The target is an antitoxin Xre/MbcA/ParS-like toxin-binding domain-containing protein from Burkholderiales.

Target sequence: MLPERHLSQLTDPSAPHSPSAKARTVFTRRANAVVPLHWLSTAAAFSGTGGLVSGDDLADLIRHRCEVAGWLPDSEPVSLVARWIVTRAVVSLDSPWGPMFPLFQFDLPTASVIDAMTPLLNELRPVFDDVELALWFVTPNDWLGGARPVSAMHHSLPAVLQAARADRFVAGGQ

Starting nanobody, numbered sequentially rather than by an antibody scheme: QVQLQESGGGLVQAGGSLRLSCAASGNYEGRMIMGWYRQAPGKEREFVAAINSKGKPYYADSVKGRFTISRDNAKNTVYLQMNSLKPEDTAVYYCASFSFAYWGQGTQVTVSS

Predicted structure:
């Protein structure tokens, strides 16, 4: 169970001796709405999985998708989103216009977070910050033969959990 | 796929005004944080303005008080009203979705002295 395979998943794979945390895209938030140097490249990492949305937009999407599916949730969608934030049930990225949520986490027609998120977040939060955690899901993973966790978790959650445990071990030993 | 089409650029004298438009089309769902950035030759790109789904605007310090961003959600269109234009505003202006990192092809704004 070799750390070299793990390092190619978390950093630029061209540099096995590079500082893995410093090789990642650094997101710097500015309060005066200056777009961070890396925000657009960070956001691009999620465009193939539905992109990033604000909490208000997430609530609006939930309401719309539930109505199309023929029902309304018991709780207002804004209240659901607020609960997910407070309970840390989801990952978000800080931005000049507030927290932005990767859409891949949600089953919008059922007004829910997909079930795979809880065990994966429990495994990875001890060693990854929010940017690293969000990017982990959309980054090709050597433990998965180059597949992205977000793609694999819908049909092979045990394999994705094994990849998460391996990456936790390499990143911090816990 | 979302397509963004900018319009409204052109040549204008210093102190003049232009209004840029950005129409979003294609397969897209939900509201996005939309806005503008610009790039002058030989310079790094620069954030100009953004507007969220509820109409709250955000501006770079260099354009506050001179530029106004707005949106018409029924038309899926975002507008940038640029007043009191200066030669340093000369650039290609790109409409962007900050949710999807999509950009239009840009529209040239040239401010002559």
């Amino acid at each position: 169970m070799l750390p070299e395979r793990h390092l190619s998943q978390l950093t630029d794979p061209s540099a096995p001796h590079s500082p893995s945390a410093k090789a990642r895209t650094v997101f710097t938030r500015r309060a005066n709405a200056v777009v961070p140097l890396h925000w657009l490249s960070t956001a691009a990492a999620f465009s193939g999985t539905g992109g990033l949305v604000s909490g208000d937009d997430l609530a609006d999407l939930i309401r719309h998708r539930c109505e199309v599916a023929g029902w309304l949730p018991d709780s207002e969608p804004v209240s659901l989103v607020a609960r997910w934030i407070v309970t840390r049930a989801v990952v978000s990225l800080d931005s000049p216009w507030g927290p932005m949520f990767p859409l891949f986490q949600f089953d919008l027609p059922t007004a829910s977070v997909i079930d795979a998120m809880t065990p994966l977040l429990n495994e990875l939060r001890p060693v990854f910050d929010d940017v690293e955690l969000a990017l982990w899901f959309v980054t090709p993973n050597d433990w998965l033969g180059g597949a992205r966790p977000v793609s694999a978790m819908h049909h092979s959650l045990p394999a994705v959990l094994q990849a998460a445990r391996a990456d936790r071990f390499v990143a911090g030993g816990q | 796929q979302v397509q963004l089409q900018e319009s409204g650029g052109g040549l204008v004298q210093a102190g003049g005004s232009l209004r840029l438009s950005c129409a979003a089309s294609g397969n897209y769902e939900g509201r996005m944080i939309m806005g503008w950035y610009r790039q002058a030759p030989g310079k790094e790109r620069e954030f100009v303005a953004a507007i969220n789904s509820k109409g709250k605007p955000y501006y770079a310090d260099s354009v506050k008080g001179r530029f106004t961003i707005s949106r018409d959600n029924a038309k899926n269109t975002v507008y940038l009203q640029m007043n009191s234009l200066k030669p340093e505003d000369t650039a290609v202006y790109y409409c962007a979705s900050f949710s999807f990192a999509y950009w239009g092809q840009g529209t040239q704004v040239t401010v002559s002295s």

All structures and binding outcomes described here are computational predictions, not measurements.

Trial 1 makes the mutation I33→V in CDR1 and is expected to leave binding about the same. Valine is one carbon shorter but lies against the same target residues, W97 and M100. The pose shifts, adding contacts from binder R31 to target L61, binder F47 to target W97, and the binder F100 backbone to target S47, with no net benefit. The starting design remains the running best.

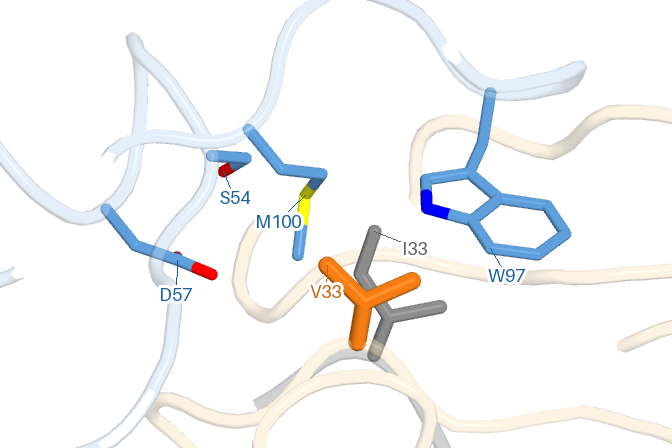
I33→V near target S54, D57, W97 and M100, with the old side chain in gray, the new one in orange and target residues in blue. Dashes in these pictures mark polar contacts in a single prediction; the text goes by what most predictions agree on, which may be fewer bonds.

In trial 2, S99→I in CDR3 is expected to hurt binding severely. The serine forms a backbone-to-backbone hydrogen bond with target L52, whereas the variant cannot be placed on the target with confidence. Isoleucine has the same backbone groups, so the likely problem is a branched, nonpolar side chain where the two chains run close together. The mutation is dropped.

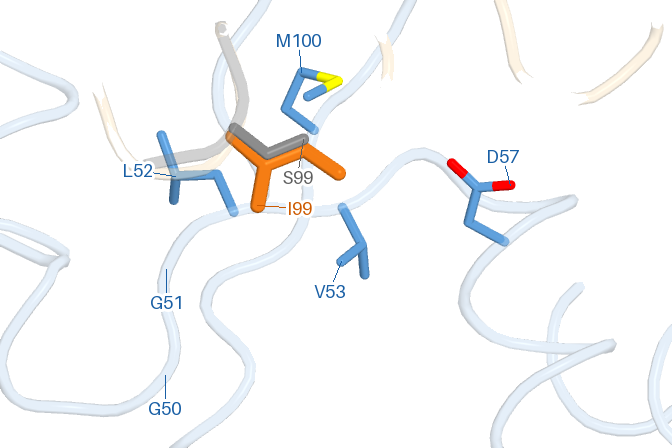
S99→I laid onto the earlier design's pose, with target G50, G51, L52, V53, D57 and M100.

Trial 3 introduces M32→F in CDR1, which is expected to help. The methionine has no consistent contact with the target, and the phenylalanine only grazes target D57. The binder also repositions, gaining a hydrogen bond from its F100 backbone to target S47. That bond appeared without benefit in trial 1, so the contacts offer little explanation for the gain. This variant becomes the running best.

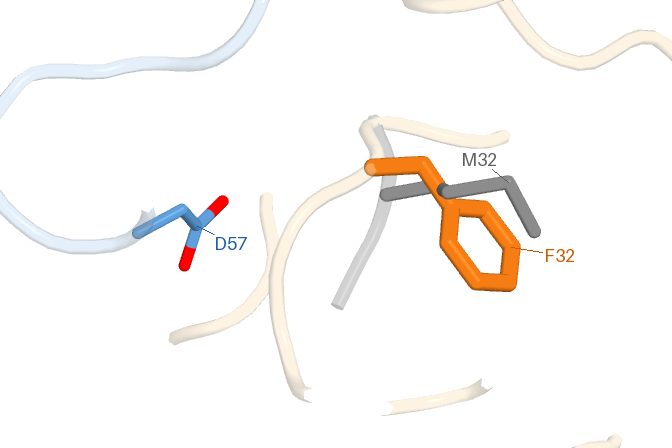
M32→F beside target D57, with the old binder laid onto the new pose.

K54→N, the CDR2 mutation of trial 4, is expected to hurt. The lysine's salt bridge with target D60 gives way to a hydrogen bond from asparagine to target D56, and a shift in pose brings binder F32 against target L61. A long, positively charged side chain probably suits this acidic stretch better than a short, neutral amide. K54 stays.

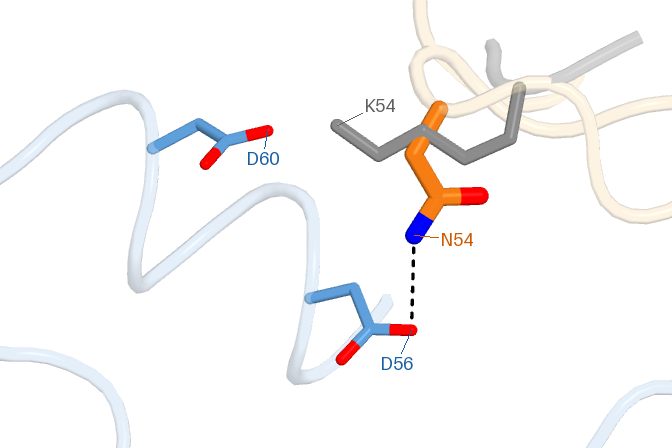
K54→N with target D56 and D60.

Trial 5 tests S99→D in CDR3, and the change is expected to hurt greatly. In the running best, the serine bonds to the backbone of target L52 through both its own backbone and its hydroxyl. With aspartate, no reliable pose emerges. A carboxylate normally cannot donate a hydrogen bond and is costly to bury, so polarity alone seems insufficient here. The serine is retained.

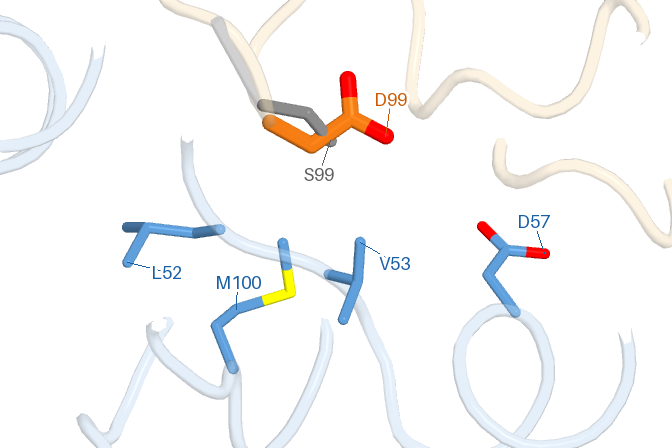
S99→D with target L52, V53, D57 and M100.

For trial 6, the CDR1 mutation F32→L is expected to hurt by a wide margin. The ring's light touch on target D57 disappears, and leucine finds no stable partner, although the altered pose puts binder A101 against target L40. So small a change in contacts does not explain the penalty. Since phenylalanine outperforms both methionine and leucine, its flat ring may help shape or seat the loop. F32 is kept.

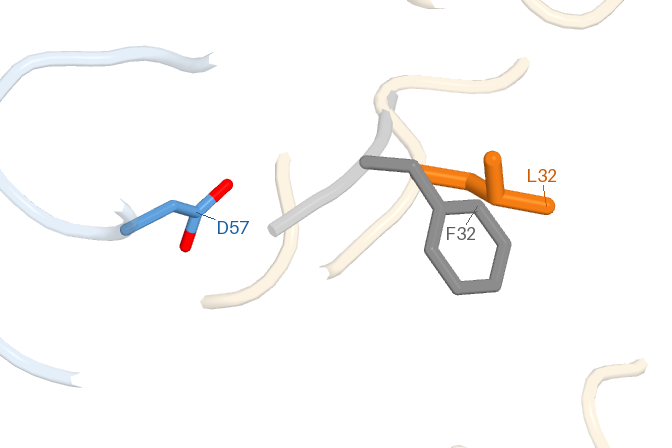
F32→L beside target D57.

Trial 7 changes CDR3 with F98→L and is expected to help. Leucine keeps the backbone hydrogen bond to target W39 and fits against the same W39, L40 and W97. As the pose adjusts, the binder's framework joins in: Y37 hydrogen-bonds to the backbone of target P36, and F47 meets target W97. The bond between binder F100 and target S47 is lost. The smaller side chain may let the framework settle closer while still filling the hydrophobic site. The running best now carries M32→F/F98→L.

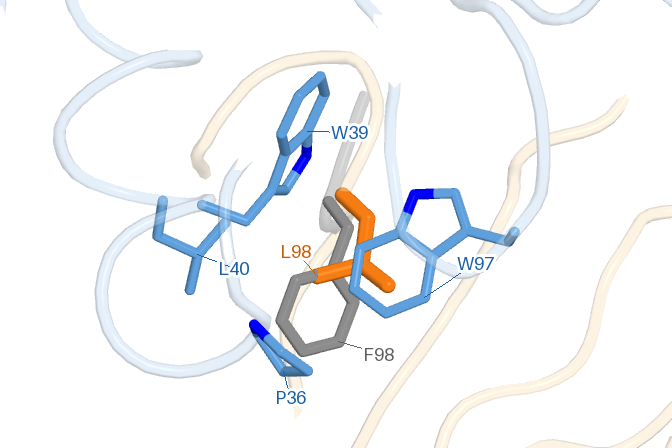
F98→L among target P36, W39, L40 and W97.

In trial 8, R31→G in CDR1 is expected to hurt. Both arginine and glycine make only marginal contact with target D57, so the contacts do not account for the result. Removing a positive charge near an acidic surface could contribute, as could the extra flexibility of glycine. The running best is unchanged.

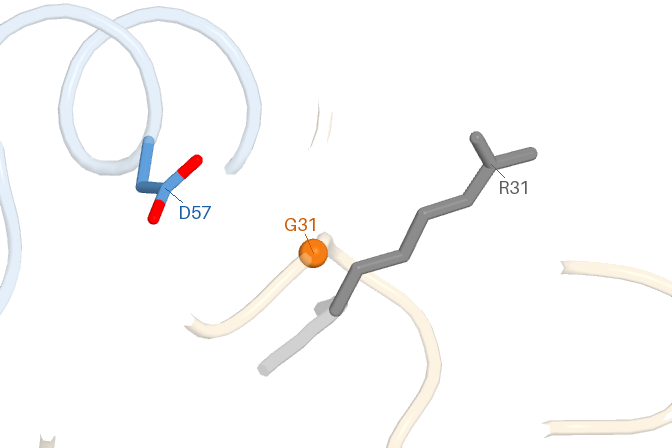
R31→G beside target D57.

Trial 9, Y58→M in CDR2, is expected to hurt. The tyrosine rests against target W97, and methionine keeps that contact while also reaching target P96. Touching more of the target evidently need not improve a design. A flexible chain probably makes a poorer partner for the tryptophan than a rigid aromatic ring does. The mutation is not carried forward.

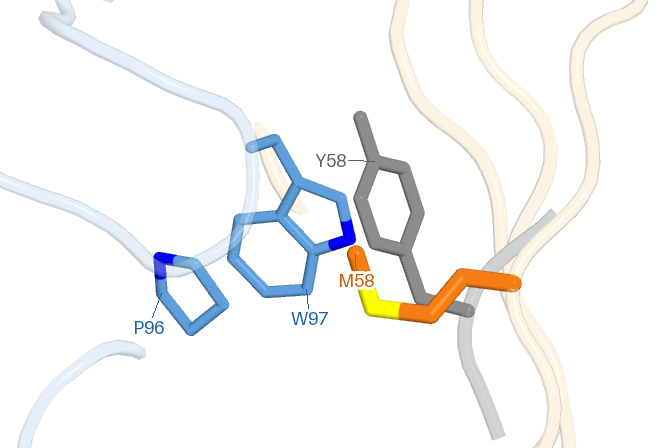
Y58→M with target P96 and W97.

The CDR3 mutation in trial 10, S99→Q, is expected to hurt heavily. The serine's backbone and hydroxyl bonds to target L52 have no clear counterpart, because the variant's placement is too uncertain to interpret. Glutamine is neutral and can donate hydrogen bonds, but it is much longer. Together with isoleucine and aspartate, it suggests a site with room only for a small side chain. S99 remains.

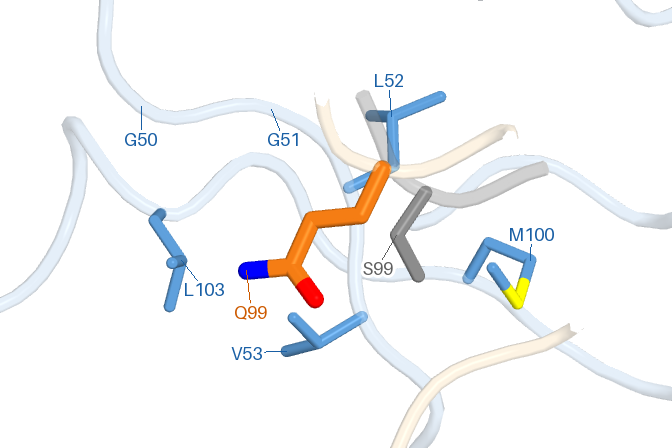
S99→Q laid onto the earlier design's pose, with target G50, G51, L52, V53, M100 and L103.

Trial 11 places A50→W in CDR2 and is expected to hurt substantially. Like alanine, the tryptophan contacts target W97, but the pose moves. Binder F47 and Y58 both lose target W97, and binder L98 no longer packs against target W39. New contacts from binder A101 to target L40 and binder W103 to target L37 do not compensate. The large ring appears to crowd its neighbors out of a site that alanine leaves open. The variant is set aside.

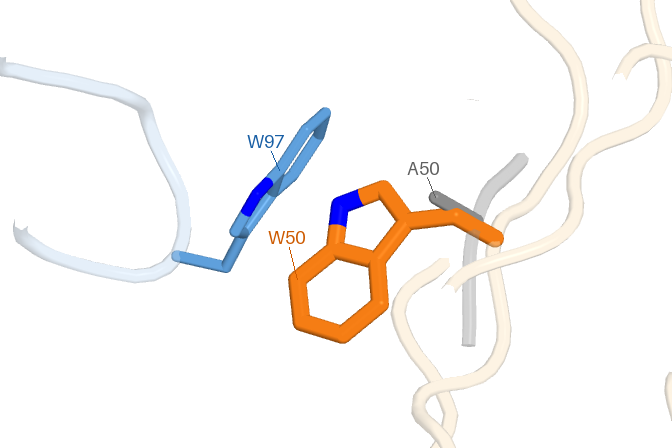
A50→W against target W97.

With Y58→I in CDR2, trial 12 is expected to hurt sharply. Isoleucine touches target P96 as well as the tyrosine's partner, W97. Elsewhere, binder E29 reaches target L61 and binder N52 reaches target W97, while binder F47 loses W97. A short, branched side chain probably cannot reproduce the broad face that tyrosine offers the tryptophan. Y58 is kept.

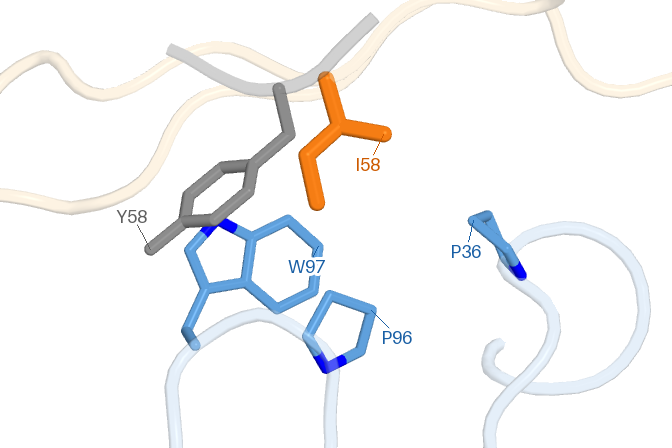
Y58→I with target P36, P96 and W97.

Trial 13 tries Y58→L at the same CDR2 position, which is expected to hurt badly. Leucine also adds target P96 to the W97 contact, and binder F47 again separates from W97. Binder Y37 gains packing against target P36, and binder A101 against target L40. Moving the branch point along the side chain does not rescue the design, which supports a preference for a ring over hydrophobicity alone. The running best stands.

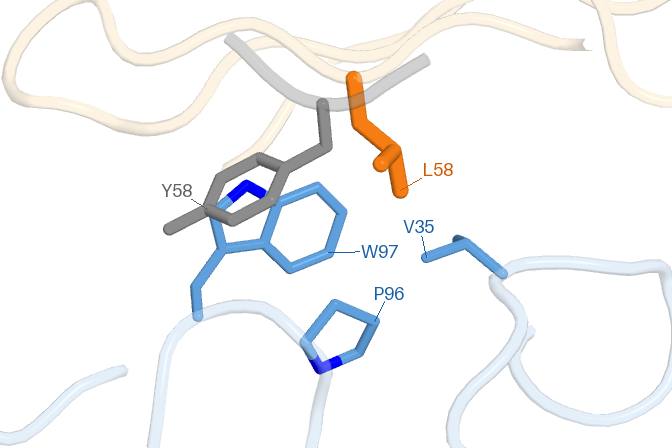
Y58→L with target V35, P96 and W97.

In trial 14, F100→T in CDR3 is expected to help. The phenylalanine lies across target G50 and G51, while threonine only brushes those glycines and target S47. The gain therefore comes with less direct contact. A glycine loop offers mostly polar backbone, so a small, polar side chain may sit there more comfortably than a large hydrophobic ring. The running best becomes M32→F/F98→L/F100→T.

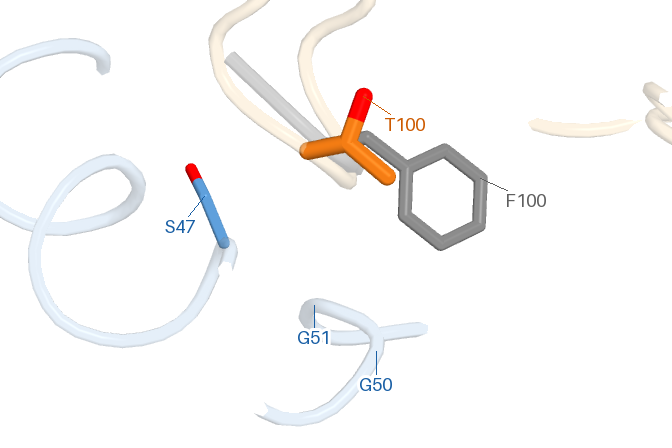
F100→T with target S47, G50 and G51.

Trial 15 applies Y58→M in CDR2 to this updated design and is expected to hurt. Methionine again contacts target P96 and W97, where tyrosine contacts W97. Binder I33 gains target M100, but binder F47 loses target W97 and binder A96 loses target L40. Those losses did not accompany the penalty in trial 9, so the missing aromatic ring is the more plausible common cause. The tyrosine stays.

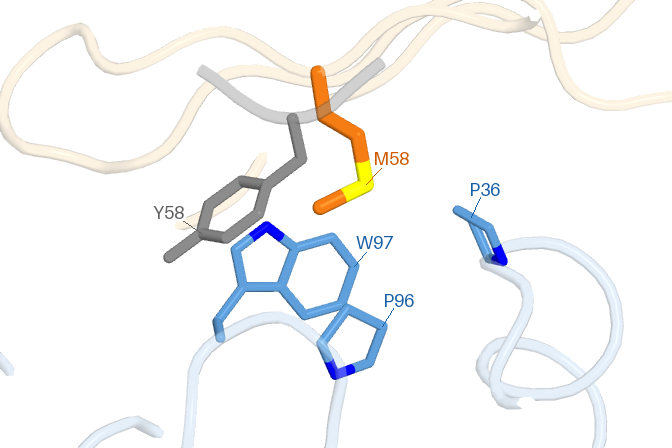
Y58→M with target P36, P96 and W97.

The best design overall carries M32→F/F98→L/F100→T. It is predicted to bind far better than the starting nanobody, and its interface is modelled with confidence.

Final sequence: QVQLQESGGGLVQAGGSLRLSCAASGNYEGRFIMGWYRQAPGKEREFVAAINSKGKPYYADSVKGRFTISRDNAKNTVYLQMNSLKPEDTAVYYCASLSTAYWGQGTQVTVSS

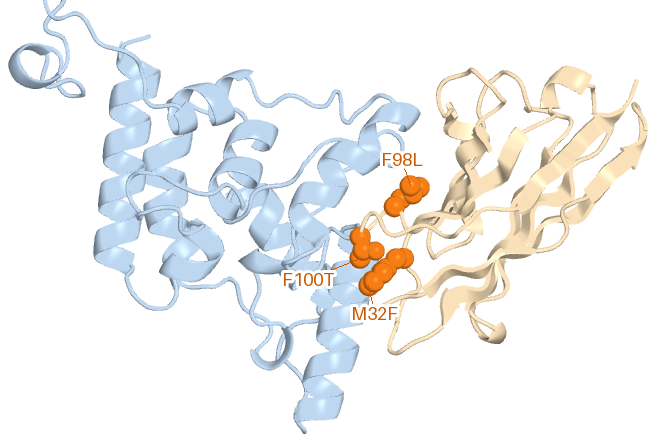
The final complex, with the target in pale blue, the binder in pale orange and the side chains that differ from the start as orange spheres.

The predictions favor a binder that surrounds target W97 with well-matched hydrophobic side chains, here I33, F47, A50, Y58 and L98. Binder position 58 does best as tyrosine, 50 as a small residue and 98 as leucine rather than phenylalanine, while 33 tolerates valine. L98 also engages target W39 and L40. The modelled interface extends along this helical face, with binder Y37 on target P36, L37 and L40, binder A96 and W103 on L40, and binder A101 on A43 and A44, although these binder positions were not varied.

At the target's glycine-rich loop, the predictions favor small, polar residues: serine at binder position 99, bonded to the backbone of target L52, and threonine at 100. Near the acidic stretch, they favor keeping binder R31 and K54. In the final model, K54 forms a salt bridge with target D56 and binder S53 hydrogen-bonds to target D57. Binder position 32 prefers phenylalanine, which ends up against target V53 and L61. The changes predicted to cost most, and so best avoided, are larger or charged residues at binder position 99, a bulky ring at 50, branched aliphatic residues at 58 and leucine at 32.